# Reshaping a minibinder against a Listeria leucine-rich repeat protein

The surface in question is a short strand flanked by loops that are rich in leucine, methionine and phenylalanine. It lies toward the C-terminal end of the target sequence, which comes from a BspA family leucine-rich repeat surface protein of Listeria monocytogenes. A 74-residue minibinder covers it, laying its first strand beside the target's strand and its second helix across the loops.

Target: TPSLTDISRMVTLCRKLSELDVSGLNTSSVTNMYAAFSNTNSLKELDISNFDTSSVTDMSYMFSYCTSLEELDLSTFDTSSVTNMGMMFNGCTALKSLYLDNFTTAKTMTDMF

Starting binder: GMHLFYEDGKVKGINFDRKTGELSTLEYDLKTGELKYKKNGKPQRLTRSDFENSVFIQLFFRFLRFIRRKQFPQ

Here is the predicted structure of the unmutated complex.
Amino acid sequence: TPSLTDISRMVTLCRKLSELDVSGLNTSSVTNMYAAFSNTNSLKELDISNFDTSSVTDMSYMFSYCTSLEELDLSTFDTSSVTNMGMMFNGCTALKSLYLDNFTTAKTMTDMF
Amino acid sequence: GMHLFYEDGKVKGINFDRKTGELSTLEYDLKTGELKYKKNGKPQRLTRSDFENSVFIQLFFRFLRFIRRKQFPQ
């Protein structure tokens, strides 16, 4: 189909991936981002500023075990439709900076770390 | 916008409310246990209402717990 609706596990377990360019993805119809970048242990930077998350309902494990990321800019994320943020940053052992503009309360926000 | 970060032994949060223009900051020193909360540069007391109703306050303390957990198992 011409519409991308599900990027769950898109690059999960790509442990050697050190660079990733997703600027060409149109995510405006995506509802599921479950574990999309999980276990990308060598990824030090990730630019997802082009992502439209307004239709997303599941962000659980999205960055789980991204062990080399030090900073993550989620300032363009709209979480108003999200019902699951569980373990979003679990295992992000190098993470020390988050930008979260437009984040709103979701039912599973308490579990996102 | 909201920025949560760890720098030089301190967990920090900055939140700018685009509707009101209010700038809120939190800083927790992991070594001393001191908490500093300010609105537009003015010291504030953290209240039960803040904890219950402020997304910024809630996320700050969850981020603080996350950083503390990573810093002290080592």
């Amino acid at each position: 189909t011409p519409s991308l609706t599900d990027i769950s596990r898109m690059v999960t377990l790509c442990r050697k991936l050190s660079e990733l360019d997703v600027s060409g993805l149109n995510t405006s119809s995506v509802t599921n981002m479950y574990a999309a970048f999980s276990n990308t242990n060598s990824l030090k930077e990730l630019d997802i500023s082009n992502f439209d998350t307004s239709s997303v309902t599941d962000m659980s494990y999205m960055f789980s075990y991204c062990t080399s990321l030090e900073e993550l800019d989620l300032s363009t994320f709209d979480t108003s439709s999200v019902t699951n943020m569980g373990m979003m940053f679990n295992g992000c052992t190098a993470l020390k900076s988050l930008y979260l503009d437009n984040f709103t309360t979701a039912k599973t926000m308490t579990d996102m770390f | 916008g909201m920025h949560l970060f760890y720098e030089d032994g301190k967990v920090k949060g900055i939140n700018f409310d685009r509707k009101t223009g209010e700038l809120s900051t939190l800083e927790y020193d992991l070594k001393t246990g001191e908490l500093k909360y300010k609105k537009n540069g003015k010291p504030q007391r953290l209240t039960r209402s803040d904890f219950e109703n402020s997304v910024f306050i809630q996320l700050f303390f969850r981020f603080l717990r996350f950083i503390r957990r990573k810093q002290f198992p080592q």

None of these binders has been made or tested, and every structure and outcome is a computed prediction. Each mutant is built on the best design so far and compared with it. Below, residues numbered up to 70 are the binder's, and those from 85 upward are the target's.

## Met2Phe + Arg69Lys

Met2, in the binder's first strand, pairs backbones with the target's Leu100 and rests against it. Arg69, on the helix, hydrogen-bonds to the backbone of Phe113. With both changed, predicted binding weakens.

Phe2 keeps methionine's contacts, but Lys69 finds no steady partner, although Lys70 gains a bond to the Thr93 backbone. Lysine's shorter reach may be the problem, but either change could contribute.

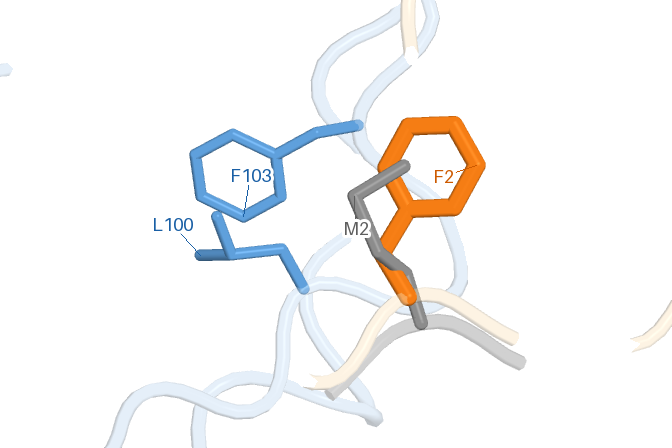
Met2Phe beside Leu100 and Phe103, with the old side chain gray, the new one orange and target residues blue. These views use one predicted model apiece and draw its polar contacts as dashes; the text counts only contacts that most of the models share.

## Leu59Phe

Leu59 sits on the helix, against the target's Met109. Should the binder carry phenylalanine here, its affinity is expected to hold about steady.

The ring reaches Leu100, Phe103 and Met112 as well, and Lys70 bonds to the Thr93 backbone. However, Arg62 loses Thr110 and Phe63 loses Leu98, so gains and losses may cancel. The starting design stays.

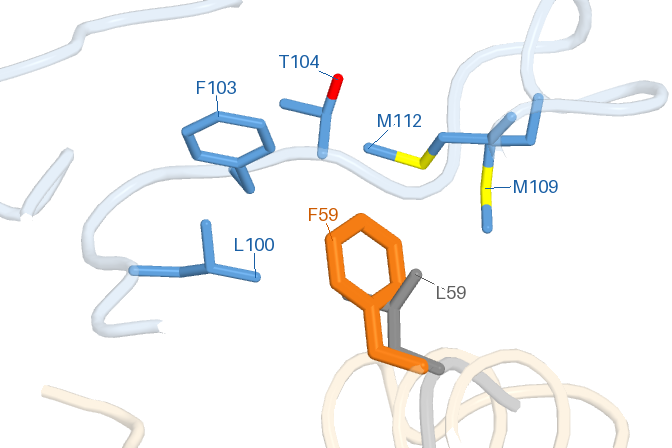
Leu59Phe with Leu100, Phe103, Thr104, Met109 and Met112.

## Arg62Met

Arg62 lies along the helix against Thr110 and Phe113. The methionine mutant shows a gain in predicted affinity and becomes the best design so far.

Met62 keeps both neighbors and adds Met109, while Leu59 picks up Met112 and Lys70 bonds to the Thr93 backbone. A flexible, uncharged chain probably suits this oily patch better than arginine, whose charged tip prefers water.

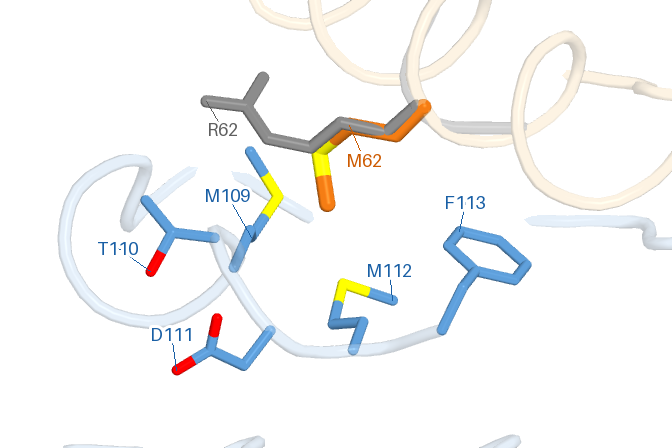
Arg62Met with target residues Met109 through Phe113.

## Leu4Lys + Phe66Tyr

Leu4 pairs backbones with Leu98, and Phe66, on the helix, nestles among Cys92, Leu95 and Phe113. Modelled binding under these changes is severely impaired.

The mutant cannot be placed reliably on the target. Both changes bring polar groups into greasy surroundings, a plausible cost that cannot be assigned to either alone.

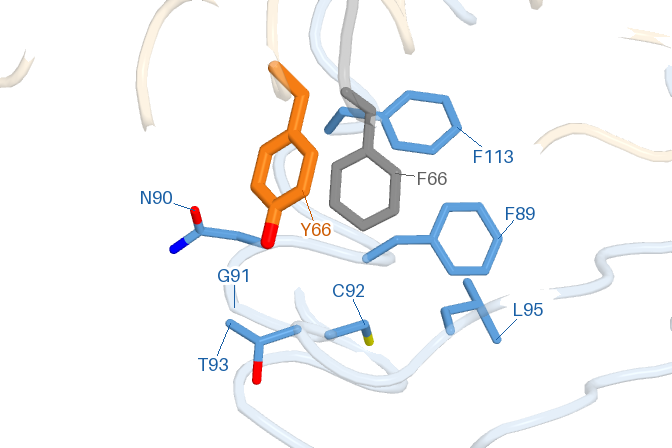
Phe66Tyr with nearby target residues, including Cys92, Leu95 and Phe113.

## Met62Ile + Phe63Leu

Met62 touches Met109, Thr110 and Phe113, while its neighbor Phe63 spans Lys96, Leu98 and Phe113. With isoleucine and leucine in place, the binder is predicted to bind far worse.

No dependable bound arrangement emerges. Both replacements are hydrophobic, which suggests that shape matters here as well as oiliness.

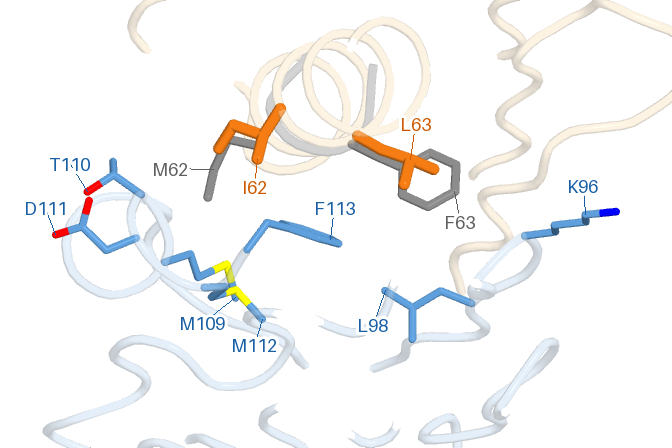
Met62Ile + Phe63Leu with Lys96, Leu98 and Met109 through Phe113.

## Leu4Phe + Phe66Leu

This mutant swaps the side chains of Leu4, paired with Leu98, and Phe66, set among Cys92, Leu95 and Phe113. What follows is a drop in predicted binding.

Phe4 keeps the pairing and adds Leu100, and Leu66 retains all the ring's partners. The contacts do not explain the loss, though leucine may fill the space less fully.

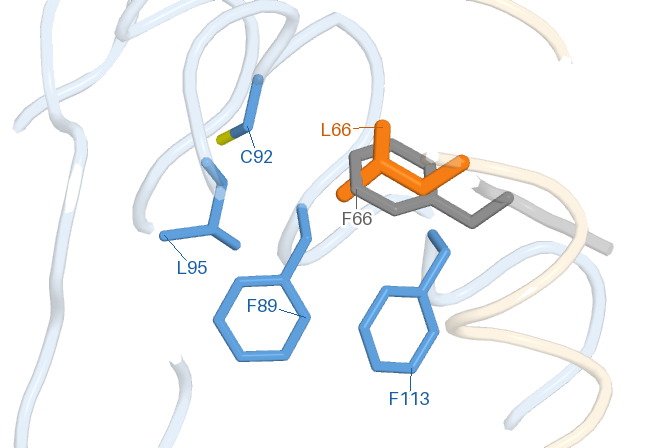
Phe66Leu with Phe89, Cys92, Leu95 and Phe113.

## Met2Phe + Leu26Phe

Met2 lies against Leu100, whereas Leu26, in the binder's third strand, has no lasting contact with the target. If both become phenylalanine, computed affinity falls.

The contacts are unchanged and offer no explanation. Met2Phe has now appeared in two weaker mutants, but never alone.

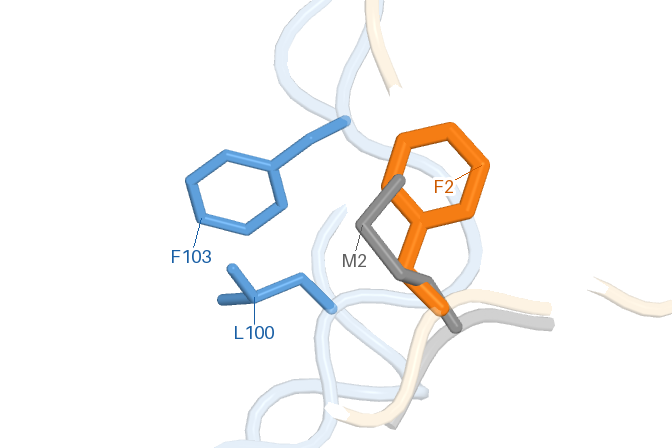
Met2Phe with Leu100 and Phe103.

## Leu4Phe + Ile67Phe

Leu4 pairs with Leu98, and Ile67, on the helix, only grazes Leu95 and Lys96. This mutant shows a loss in predicted affinity.

Phe4 and Leu59 both gain Leu100, while Phe67 stays at the margin. Added contact evidently need not help, and the extra bulk may fit poorly within the binder itself.

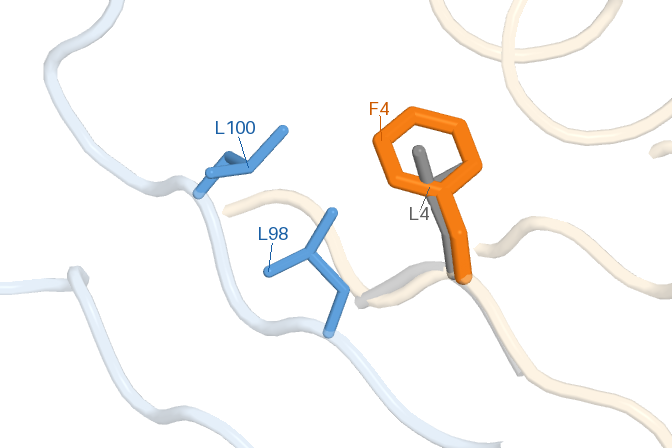
Leu4Phe with Leu98 and Leu100.

## Phe63Leu

Here the only change is to Phe63, which spans Lys96, Leu98 and Phe113. Predicted binding is greatly impaired.

Leu63 holds none of those partners steadily, and Phe66 loses Leu95 too. The ring appears to bridge the target's strand and loop in a way that leucine cannot. This change could by itself account for the collapse of Met62Ile + Phe63Leu.

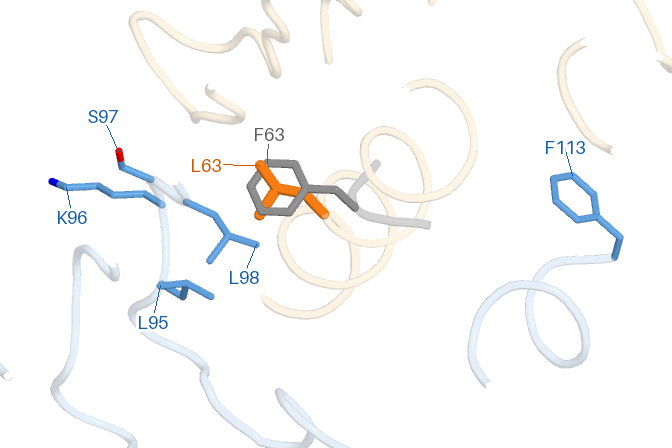
Phe63Leu with Leu95 through Leu98 and Phe113.

## Leu4Lys + Tyr6Val

Leu4 and Tyr6 form backbone hydrogen bonds with Leu98 and Lys96, respectively. With lysine and valine in their places, the binder is expected to bind much worse.

Its position on the target becomes uncertain. Both mutants carrying Leu4Lys have fared this way, which casts suspicion on a charge beside the target's leucines without isolating it.

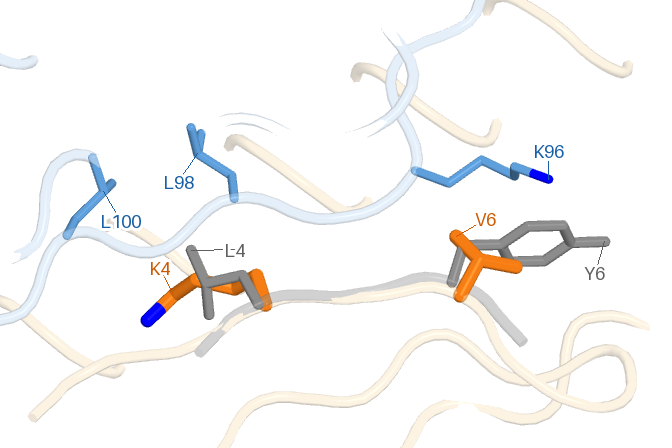
Leu4Lys + Tyr6Val with Lys96, Leu98 and Leu100.

## Phe5Asp + Tyr6Ser

The binder is changed at Phe5, which leans on Ser97, and at Tyr6, which pairs with Lys96. The predicted result is weaker binding.

Ser6 preserves the backbone bond and touches Lys96, but Asp5 merely brushes Lys96 and Ser97. Aspartate and serine favor strands less than the aromatic residues do, so the binder's edge may be less well ordered.

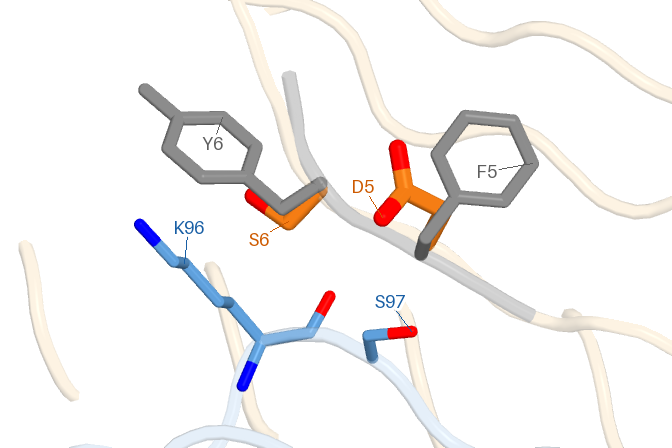
Phe5Asp + Tyr6Ser with Lys96 and Ser97.

## Leu59Ala

In the best design so far, Leu59 contacts Met109 and Met112. Should it shrink to alanine, affinity is predicted to fall.

Ala59 hardly reaches Met109 and loses Met112. Since phenylalanine was tolerated earlier, this hydrophobic hollow seems to need at least a leucine's bulk.

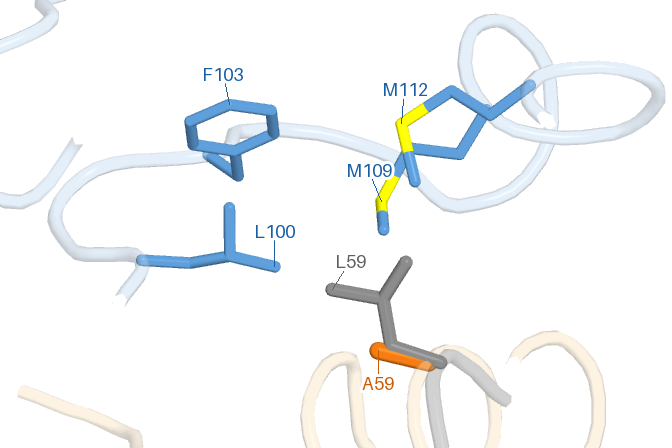
Leu59Ala with Leu100, Phe103, Met109 and Met112.

## Phe5Leu + Phe63Glu

Phe5 rests on Ser97, and Phe63 on Lys96, Leu98 and Phe113. Replacing them brings a large loss in computed affinity.

There is no trustworthy bound structure to inspect. Glutamate removes the ring at 63 and puts a charge near hydrophobic residues, making it the likelier cause, though Phe5Leu may contribute.

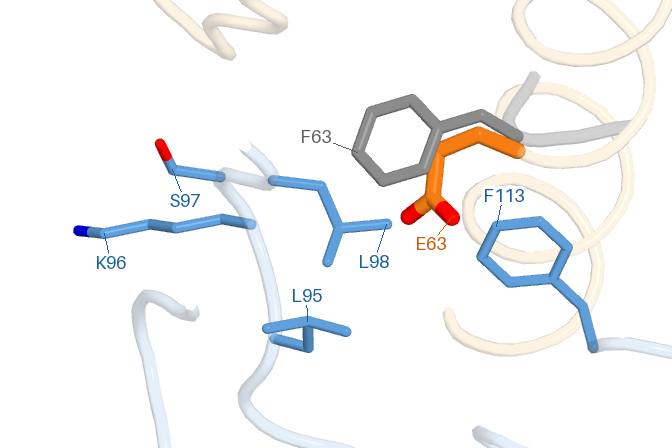
Phe63Glu laid onto the earlier design's pose, with Leu95 through Leu98 and Phe113.

## Phe63Asn + Lys70Leu

Phe63 bridges strand and loop, while Lys70, farther along the helix, touches Thr93 and bonds to the backbones of Thr93 and Leu95. Modelled binding under this pair is badly impaired.

Again the binder finds no convincing placement. Losing Phe63 is probably enough to explain that, so little can be learned about Leu70.

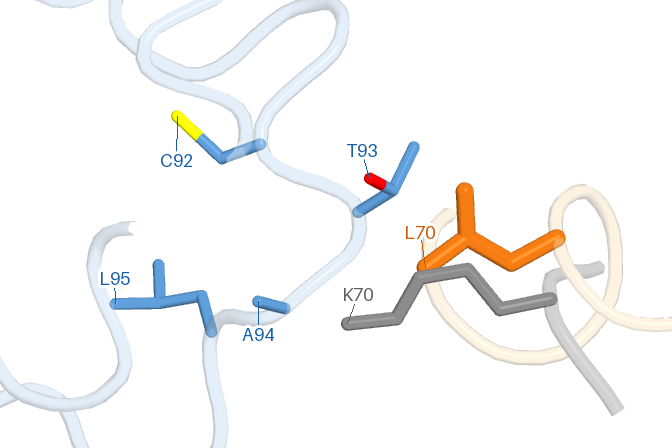
Lys70Leu with Cys92 through Leu95.

## Met62Ile + Arg69Gln

Met62 meets Met109, Thr110 and Phe113, and Arg69 bonds to the Phe113 backbone. With these changes in place, the binder is predicted to bind worse.

Ile62 keeps methionine's partners, but Gln69 loses the hydrogen bond, as Lys69 did. That points toward a need for arginine's long reach, although neither replacement was tried alone.

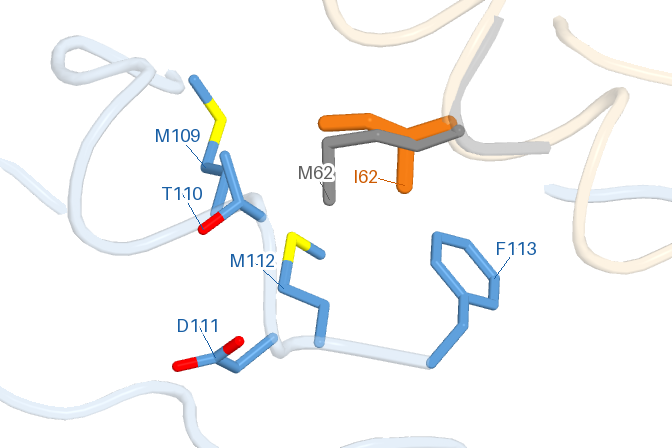
Met62Ile with Met109 through Phe113.

## Leu4Trp + Lys70Tyr

Large aromatics replace Leu4, paired with Leu98, and Lys70, bonded to the Thr93 and Leu95 backbones. What follows is a decline in predicted binding.

Trp4 lies against Leu98 and Leu100, and Gln71 on the binder gains a bond to the Ala94 backbone. Tyr70 touches Thr93 but loses lysine's bonds. The contacts leave the cause unclear, though crowding is possible.

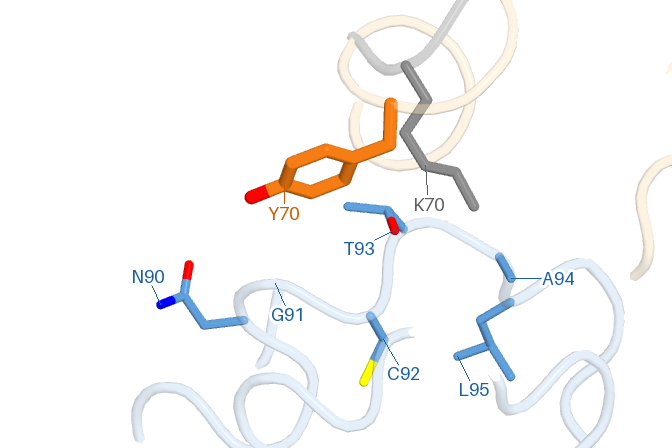
Lys70Tyr with Asn90 through Leu95.

## Gly1Met + Lys70Val

Gly1 only skims Leu100 and Asp101, while Lys70 touches Thr93 and bonds to the loop's backbone. Should the binder carry methionine and valine, its predicted affinity rises, and both changes are carried forward.

Met1 forms a backbone hydrogen bond to Asp101. Val70 stays against Thr93 without lysine's bonds, so those appear dispensable. A firmer strand end or a compact contact at 70 could explain the gain.

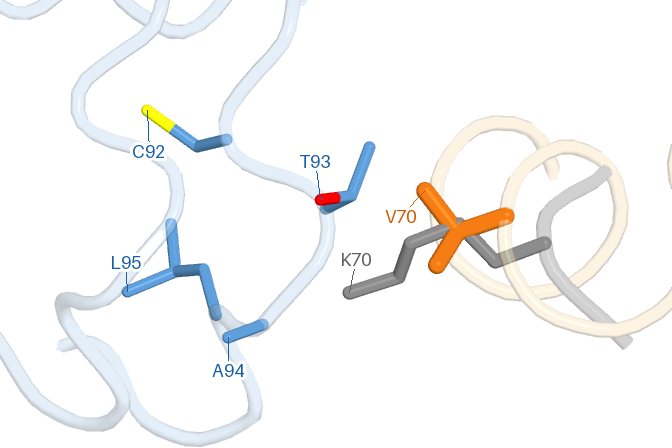
Lys70Val with Cys92 through Leu95.

## Met62Phe + Phe66Lys

Met62 contacts Met109, Thr110 and Phe113, and Phe66 contacts Cys92, Leu95 and Phe113. This mutant loses affinity in the prediction.

Phe62 gives up Thr110. Lys66 bonds to the Cys92 backbone and still touches Cys92 and Phe113, but loses Leu95. A new hydrogen bond may be poor payment for a ring in a hydrophobic site.

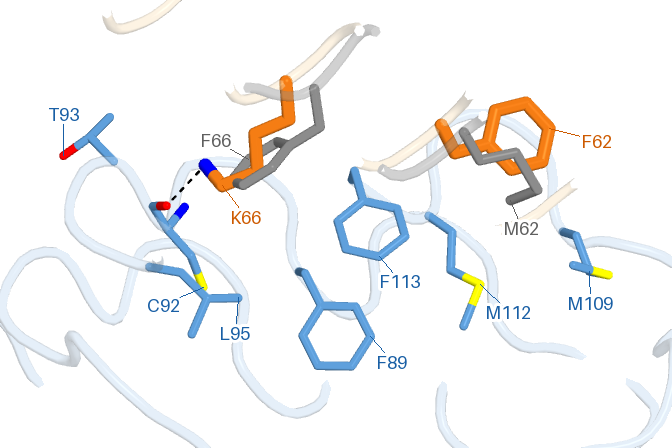
Met62Phe + Phe66Lys with nearby target residues, including Cys92, Leu95, Met109 and Phe113.

## Leu4Ile + Leu59Tyr

Leu4 pairs with Leu98, and Leu59 now touches just Met109. Predicted binding under these changes is improved, and both are kept.

Ile4 retains the pairing and lies against Leu98 and Leu100, with a branched shape that suits strands. Tyr59 reaches Leu100, Phe103, Met109 and Met112, as phenylalanine did, and also hydrogen-bonds to the Thr104 backbone. The bond to Asp101 passes from Met1 to Met2, and Met62 loses Thr110. Tyrosine's hydroxyl may supply what phenylalanine lacked, but the credit cannot be separated from isoleucine's.

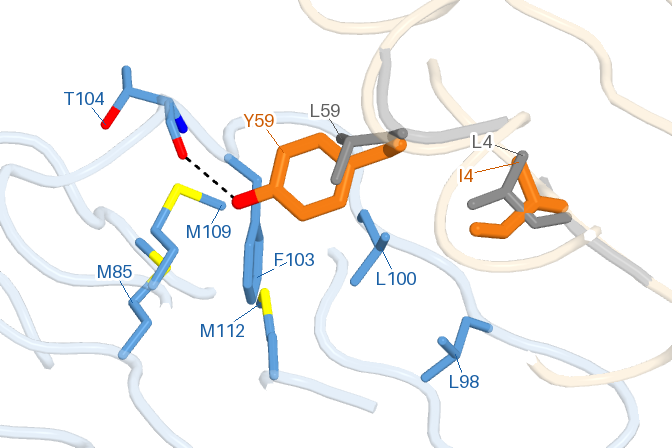
Leu4Ile + Leu59Tyr with nearby target residues, including Leu98, Leu100, Phe103, Thr104, Met109 and Met112.

## What this target wants

The best design overall carries Gly1Met + Leu4Ile + Leu59Tyr + Arg62Met + Lys70Val. It is predicted to bind far better than the start, with a confidently modelled interface.

Final binder: MMHIFYEDGKVKGINFDRKTGELSTLEYDLKTGELKYKKNGKPQRLTRSDFENSVFIQYFFMFLRFIRRVQFPQ

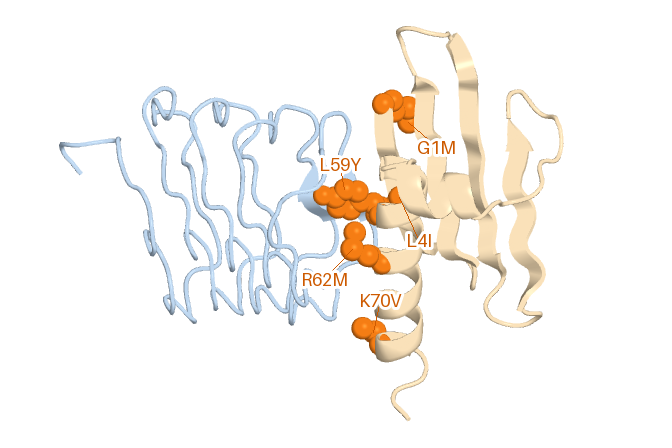
The final complex, with the target pale blue, the binder pale orange and the side chains that differ from the start as orange spheres.

The predictions favor a binder strand whose positions 2, 4 and 6 pair with the target's Leu100, Leu98 and Lys96. Methionine at 2, isoleucine at 4 and aromatics at 5 and 6 serve well. Mutants with a large ring at 4 all fared worse, and those with lysine far worse, always alongside another change.

On the helix, the clearest preference is for Phe63, since every mutant lacking it suffered a large predicted loss. The models also favor Phe66 against Cys92, Leu95 and Phe113, uncharged Met62 against Met109 and Phe113, and a bulky residue at 59, with tyrosine able to reach the Thr104 backbone. Arg69 seems worth keeping for its bond to Phe113, while valine suffices at 70. Avoid shrinking 59 or 63, putting charge into the hydrophobic center, or adding bulk merely to touch more of the target.